The target is a bacterial protein containing a GntR-type helix-turn-helix domain. Its binding site combines a hydrophobic helix, a set of strands and neighbouring loops, with charged residues among them.

The target sequence is: MPQTISGDHRYLQIARALRKEIVDGVYPVGSQLPTEHQLCERFAVSRYTIREALRRLREDNLVASRPRAGTRVVPRPASSSYAQDAMSIDDLLAFAAGAQLTIESNAMVTIDDELAARTGLEPGTQWLSVRGYRQADGASVPICRTEYYINRSFAAVGRLLQRHAGPIFPLIEDLFGVSVAQLHQEIAAVLLSPELADGLGAEAGTAALQMRRTYTTSDGEVAQVTINTHLSPNFRYAMTMRRVTGQAG

The starting design is a three-helix minibinder of 69 residues: SKTEEDKEKFKEVVEAIQELVKKYSSSPFFREFISERLEDIKEEFEEEGNELTPEIRNQLINVIYFFLN

Structure prediction before any mutation:
């Protein structure tokens, strides 16, 4: 009797363990995994459970099985996002604790027609342009390229950015006593320009997700526009919508 | 066990995100929005058997980027 039929997530746990060992090099590319019998003994589970775990690894293109030859670790495709999609828990904690904004440029600009189309800002107006990127300390994962356009009324914030690791808009709120009243966000798929591709370690024309946020203060003024660009293999936007159930009164 | 380890790690990451928000924002607007997103992720984490899957980790990184940018 399979021990895990009623609790199917045990095979997911086993698949995750084997995936980590493959990534860590315990089972090198081209090598065979332990036999199903050996895996059953190691994990103390039924053969059915091991087969489901191995099926998951095949679906992830980490291994290949042949009817008479067992299961072998396969080379990662050159465009594989497997390692990029699986940010480690330690990397995630480091990122939450102190992701850095690295500033590449910080200058006043006048909005031309091209920039107006990208930002929604009025041509001919002046804004503080801040361009940079965010990356977790020590991470090799490509990062978010970020562009900030800050209303000239708040441009003095630019002097504080070299030592500021957090989001810019709360800094503006604190320094100038303003409050966000509305955040409008647009998300679009784009093909990377040569400049953005170089900055993200990708080829021009690679697909990316680009997010534009427009921050409007309580007095109706646009204070900041942010444009963030993420490589699609490294970033997926996800939300879960649940049916709202009325409370029994 | 691995499930108990993942529960602890999930809690650590959520607390780190909450501290990040507290450190850089006095605005209830962002705190409320971030709280709602984290609760949705917690519900999915529990439905997935308390496993830190790549999808759950990806959603947590989405929250961090949302706040920082």
């Amino acid at each position: 009797m399979p021990q895990t039929i009623s609790g199917d997530h045990r095979y997911l746990q086993i698949a995750r363990a084997l995936r980590k060992e493959i990534v860590d090099g315990v089972y090198p590319v081209g090598s065979q995994l332990p036999t199903e019998h050996q895996l059953c003994e190691r994990f103390a589970v039924s053969r059915y459970t091991i087969r489901e775990a191995l099926r998951r690894l095949r679906e992830d293109n980490l291994v290949a099985s042949r009817p008479r030859a067992g299961t072998r670790v396969v080379p990662r495709p050159a465009s594989s996002s497997y390692a990029q999609d699986a940010m480690s828990i330690d990397d995630l904690l480091a990122f939450a604790a102190g992701a850095q904004l690295t500033i590449e440029s910080n200058a006043m600009v006048t909005i031309d027609d091209e920039l107006a189309a990208r930002t929604g800002l009025e041509p001919g107006t002046q804004w503080l342009s801040v361009r940079g990127y965010r990356q977790a300390d020590g991470a090799s994962v490509p990062i978010c390229r970020t562009e900030y356009y800050i209303n000239r009324s708040f441009a003095a914030v630019g002097r504080l950015l070299q030592r500021h690791a957090g989001p810019i808009f709360p800094l503006i709120e604190d320094l100038f006593g303003v409050s966000v009243a509305q955040l409008h966000q647009e998300i679009a798929a784009v093909l990377l320009s040569p400049e953005l591709a170089d900055g993200l370690g990708a080829e021009a024309g690679t697909a990316a997700l680009q997010m534009r946020r427009t921050y409007t203060t309580s007095d109706g003024e646009v204070a900041q526009v942010t444009i963030n660009t993420h490589l699609s293999p490294n970033f997926r936007y996800a939300m879960t919508m649940r049916r709202v159930t009325g409370q029994a009164g | 066990s691995k499930t108990e380890e993942d529960k602890e790690k999930f809690k650590e990451v959520v607390e780190a995100i909450q501290e990040l928000v507290k450190k850089y924002s006095s605005s209830p607007f962002f705190r409320e929005f971030i709280s709602e997103r984290l609760e949705d992720i917690k519900e999915e984490f529990e439905e997935e058997g308390n496993e830190l899957t790549p999808e759950i980790r990806n959603q947590l990184i989405n929250v961090i980027y949302f706040f920082l940018n």

All structures and changes in binding described here come from computation, not measurement. Initially, the binder's third helix lies against target L92, F95 and A96, while its second helix reaches target V180, L183 and R242. Each trial alters the best design so far, called the reference, and its changes are carried forward only where stated.

The first trial makes E15D and F66Y, and predicted affinity falls. Binder position 15 has no lasting target contact with either residue. Y66 still rests against target L183, but the backbone hydrogen bond to target R213 gives way to packing alone. The added hydroxyl is the likelier cause, perhaps because it is awkward to accommodate beside a leucine.

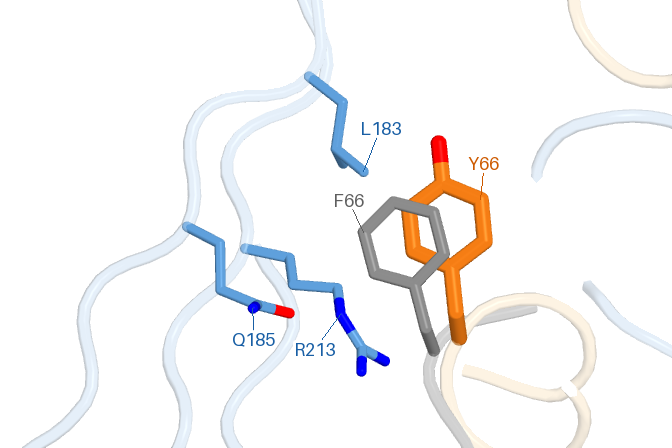
F66Y beside target L183, Q185 and R213, with the old side chain gray, the new one orange and target residues blue. Only one of the repeated predictions is pictured each time, with dashes for its possible hydrogen bonds; the text goes by what most predictions agree on, which may be fewer bonds.

After E51R and L68S, modelled binding moves sharply downward. In the reference, E51 makes no stable contact, whereas L68 packs against target F95 and R134. Serine would remove most of that nonpolar surface, although the variant cannot be placed reliably on the target and the explanation remains tentative.

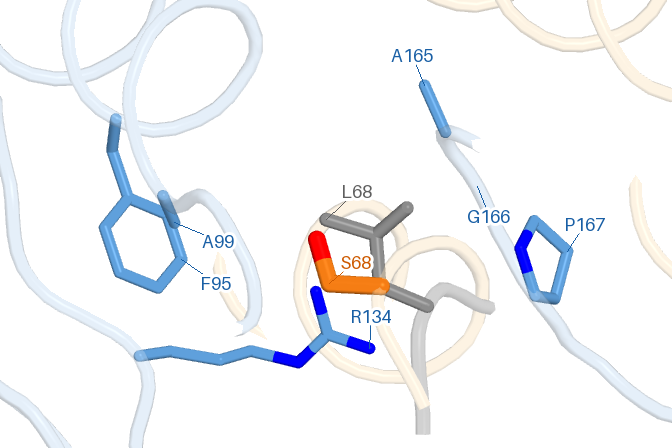
L68S with target F95, R134 and P167.

Combining K2Q with Y24Q weakens predicted binding. Binder position 2 does not engage the target, but Y24 lies across target H164, G166 and P167. Glutamine exchanges this packing for a hydrogen bond to the target G166 backbone, apparently a poor substitute for a broad ring against the loop.

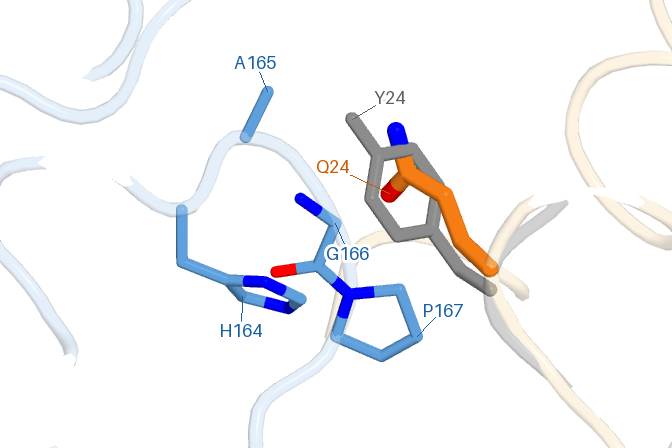
Y24Q beside the target loop from H164 to P167.

For D40Y with N62E, the prediction is a loss of affinity. Y40 gains packing and a hydrogen bond with target T240, but E62 loses the hydrogen bonds that asparagine makes to the backbone of target R236 and A238. An amide can donate hydrogen bonds and a carboxylate cannot, which may account for the loss.

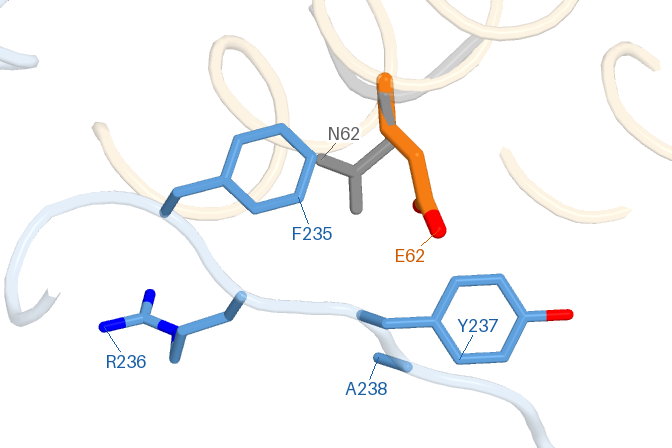
N62E with target R236, Y237 and A238.

The binder bearing Y24L and N69W is predicted to fall far short of the reference. No dependable bound arrangement emerges, so its contacts are unknown. The changes remove the ring at binder position 24 and replace a small polar terminus, hydrogen bonded to target R134, Y215 and T226, with a bulky one. Either could be responsible.

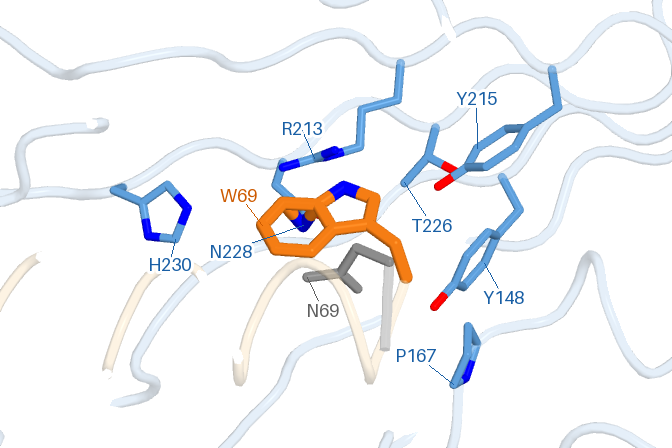
N69W among target Y148, Y215, T226 and N228.

With D40A and I64L, predicted affinity is essentially neither gained nor lost. Binder position 40 only grazes the target before and after, and L64 preserves the packing against target F95 and A96. A peripheral charge appears dispensable here, and one aliphatic side chain seems able to replace another of equal size. The reference stays as it is.

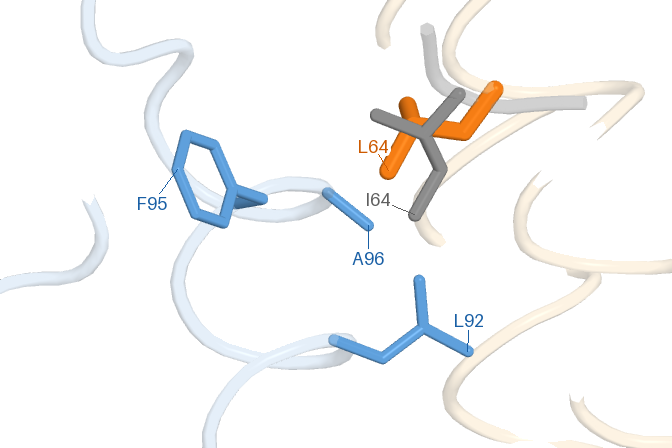
I64L beside target L92, F95 and A96.

After K9Y and N69D, modelled binding moves strongly upward. Binder position 9 trades a salt bridge with target D90 and packing against target I89 for a hydrogen bond to D90 and packing against target R56, E59 and D90. Position 69 gives up its bonds to target R134, Y215 and T226, settles against target Y148 and P167, and hydrogen bonds to target N228 and the I168 backbone.

A tyrosine ring can lie along charged side chains, and aspartate readily accepts backbone hydrogen bonds, so both changes may contribute. The whole binder also shifts, giving several other residues new partners. Both changes are carried into the new reference.

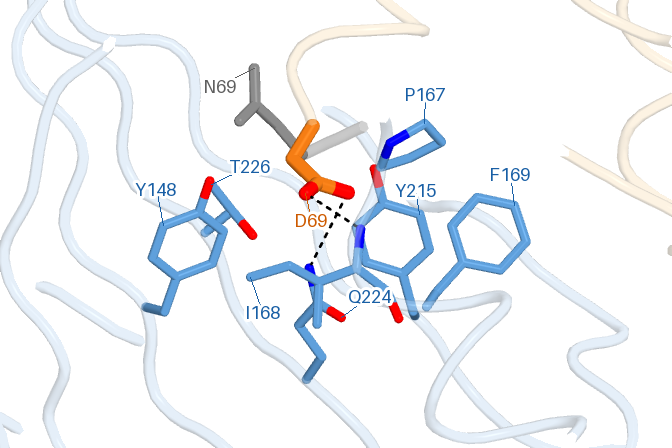
N69D with target Y148, P167 and I168.

Introducing E47K and Y65H weakens predicted binding. K47 turns a salt bridge with target R242 into a close approach of positive charges. H65 retains target L92 and F235 but loses target I143 and H230, along with the backbone hydrogen bond to target R213. Repulsion and a smaller, more polar ring are both plausible costs.

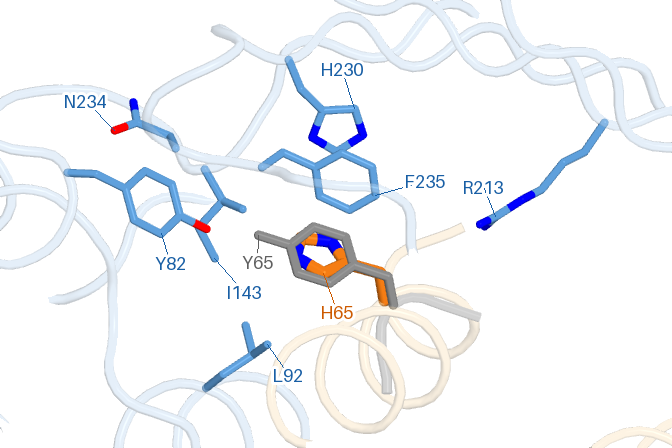
Y65H among target L92, I143, H230 and F235.

For F30M with F66V, the expected outcome is a large loss of affinity. M30 keeps the contact with target F169 and adds target P167. V66, however, no longer packs against target L183 and only brushes target R213. Valine is probably too short to fill the space occupied by phenylalanine, though a cost from methionine cannot be excluded.

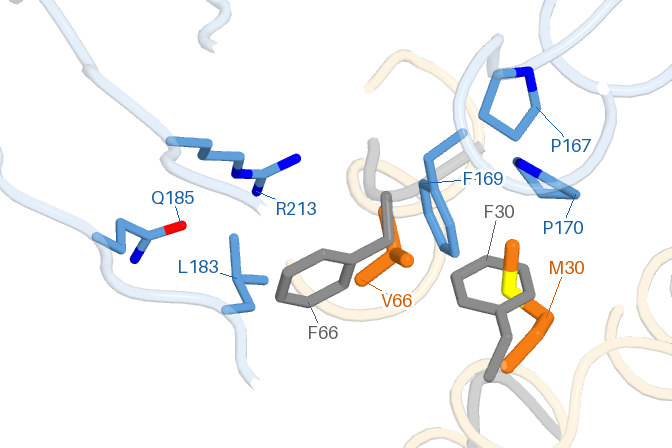
F66V and F30M with target P167, F169, L183 and R213.

The binder carrying R57K and I61S underperforms the reference in the model. K57 stays against target I89 but lacks arginine's salt bridge to target D60 and hydrogen bond to the target E59 backbone, so positive charge alone does not preserve these contacts. S61 scarcely reaches target I89 and L92, presumably leaving that hydrophobic patch less well covered than isoleucine does.

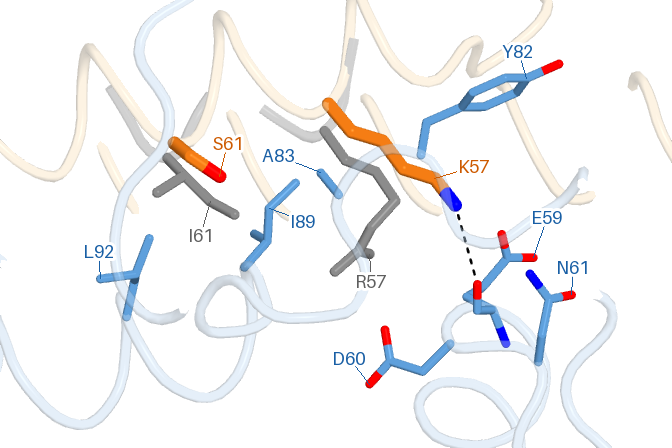
R57K and I61S with target E59, D60, I89 and L92.

As a result of L20E and F29Y, much predicted affinity is lost. E20 loses leucine's contact with target A96 and places a charge against nonpolar target A97. Y29 keeps most of the ring's packing and adds a hydrogen bond to the target L183 backbone. The glutamate therefore seems the greater liability, although the changes are not tested separately.

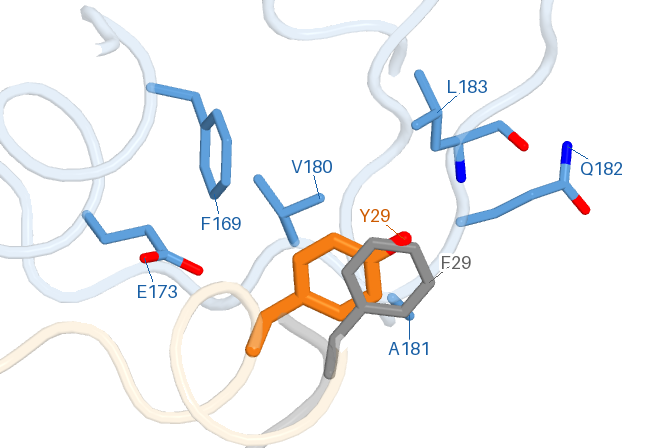
F29Y beside target F169, V180, A181 and L183.

Following Y9H and F30L, computed binding drops steeply. Histidine at binder position 9 holds none of tyrosine's contacts with target R56, E59 and D90, while L30 still meets target F169. This points toward a need for tyrosine's reach and hydroxyl, although leucine may also be a poorer partner for the target ring.

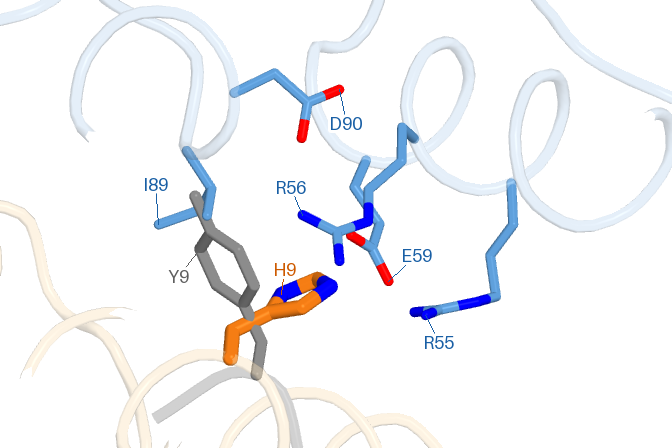
Y9H with target R56, E59 and D90.

Together, Y9M and Y24L greatly weaken predicted binding. The binder moves, and M9 retains only a glancing contact with target R56. L24 remains near target A165 and G166 but loses packing against target A97 and P167, as well as hydrogen bonds to the backbone of target A96 and A97. Hydrophobicity alone seems unable to replace this pair of tyrosines.

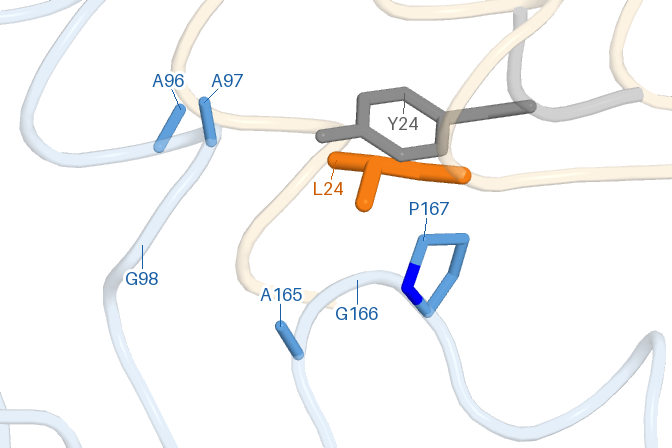
Y24L with target A96, A97, G166 and P167.

For E12P with P54Q, the prediction is a severe loss of affinity. P12 removes the salt bridges to target R55 and R56, and proline, lacking a backbone amide hydrogen, may also distort the binder's first helix. Q54 gives up only a faint contact with target N61, although replacing that proline could affect the binder's own fold.

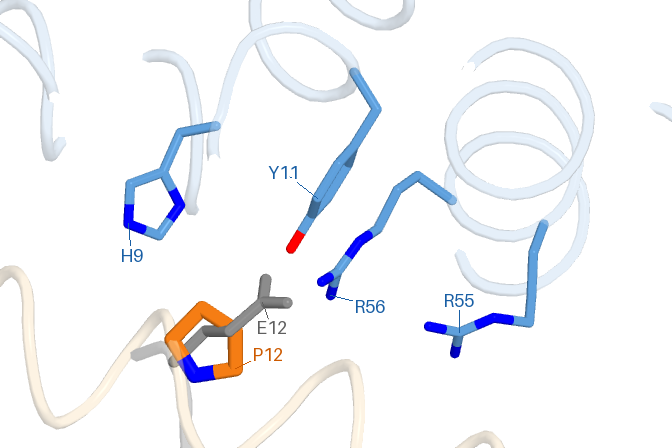
E12P beside target Y11, R55 and R56.

The binder bearing F29L and P54V is computed to perform far below the reference. F29 spans target V180 through L183, whereas L29 reaches only target A181, which suggests that the breadth of the ring matters. V54 makes no persistent target contact. Since both replacements of binder P54 accompany large losses, a structural role for it remains possible.

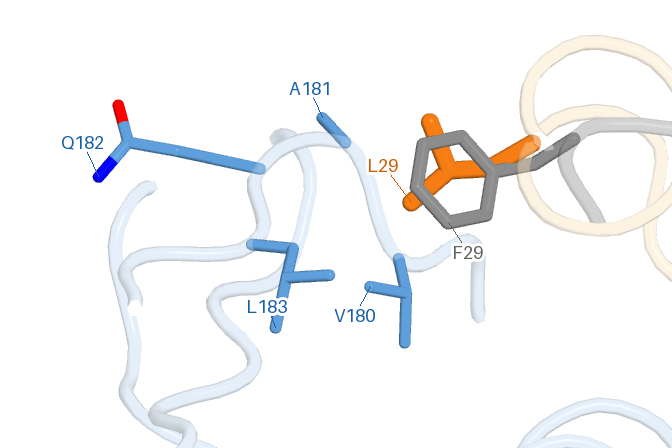
F29L along target V180, A181, Q182 and L183.

With N58G and Y65I, predicted affinity declines. Binder position 58 is marginal to the interface in both forms, but glycine may loosen the third helix. I65 keeps target F235 and finds target M211, while losing target L92, I143 and H230 and the hydrogen bond to target R213. Like histidine, it appears to fill this pocket less completely than tyrosine.

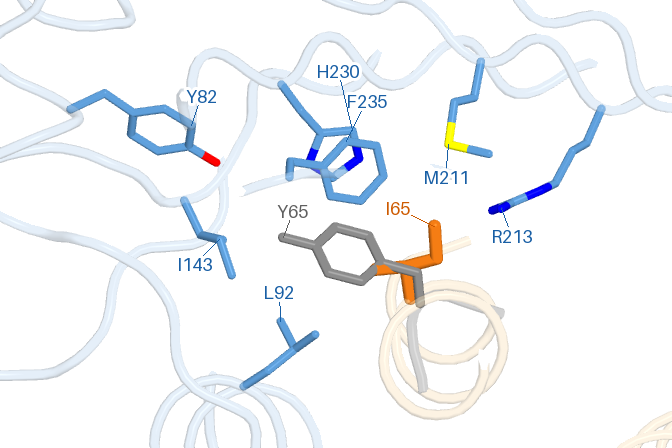
Y65I among target L92, I143, M211, H230 and F235.

After V13I and E44D, modelled binding moves upward. I13 retains target I89 but no longer touches target L93. D44 keeps the salt bridge to target R242 and packing against target T240, without the former hydrogen bond to that threonine. These contacts do not explain the gain, and neither change can be credited alone. Both are carried into the new reference.

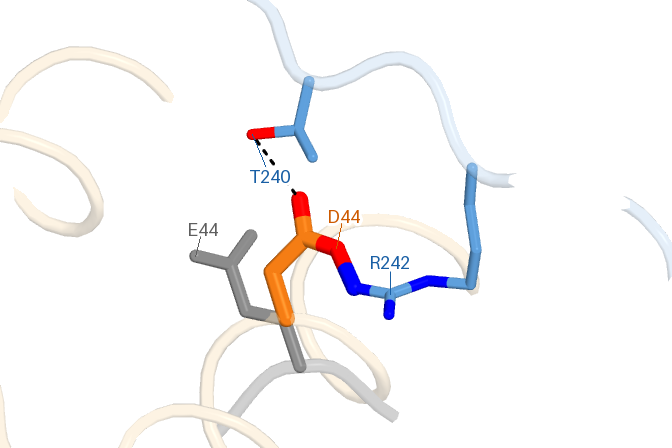
E44D with target T240 and R242.

Introducing F29W and L68Y weakens predicted binding. W29 gains target F169 but leaves target A181 and Q182. Y68 abandons target F95 and A96 for target G98, A99 and R134, forming new hydrogen bonds as the binder shifts. The larger side chains may not fit the original arrangement, and the new contacts apparently fail to compensate.

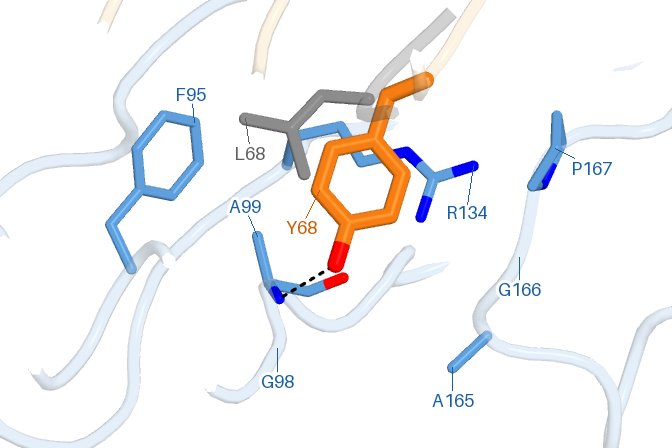
L68Y with target F95, G98, A99 and R134.

The best design overall carries K9Y, V13I, E44D and N69D, and is predicted to bind far better than the starting design.

Its sequence is: SKTEEDKEYFKEIVEAIQELVKKYSSSPFFREFISERLEDIKEDFEEEGNELTPEIRNQLINVIYFFLD

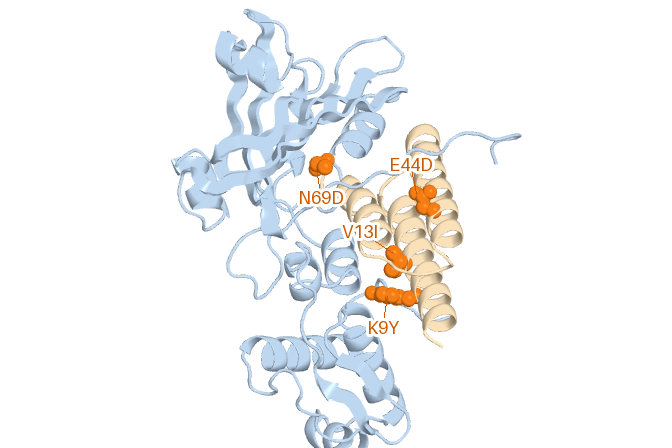
The final complex, with the target pale blue, the binder pale orange and the side chains changed by K9Y, V13I, E44D and N69D as orange spheres.

Because every trial pairs two changes, the preferences of individual positions are inferences. The predictions favor aliphatic residues at binder positions 13, 20, 61, 64 and 68, covering the target helix from I89 to A97. Around this core they favor tyrosine at binder positions 9 and 24, where packing and hydrogen bonding combine, and at 65, in the pocket formed by target L92, I143, H230 and F235. Phenylalanine is favored at binder positions 29, 30 and 66, against target V180, F169 and L183 respectively.

The favored polar contacts pair binder E12 with target R55 and R56, acidic binder residues 44 and 47 with target R242, and binder R57 with target D60. Binder N62 and D69 hydrogen bond to the target backbone, and in the final design D69 also forms a salt bridge with target R134. The predictions argue against shrinking or enlarging the interface rings, placing charged or small polar residues on the hydrophobic helix, bringing a positive charge to target R242, crowding the binder's C-terminus, or introducing proline or glycine within its helices.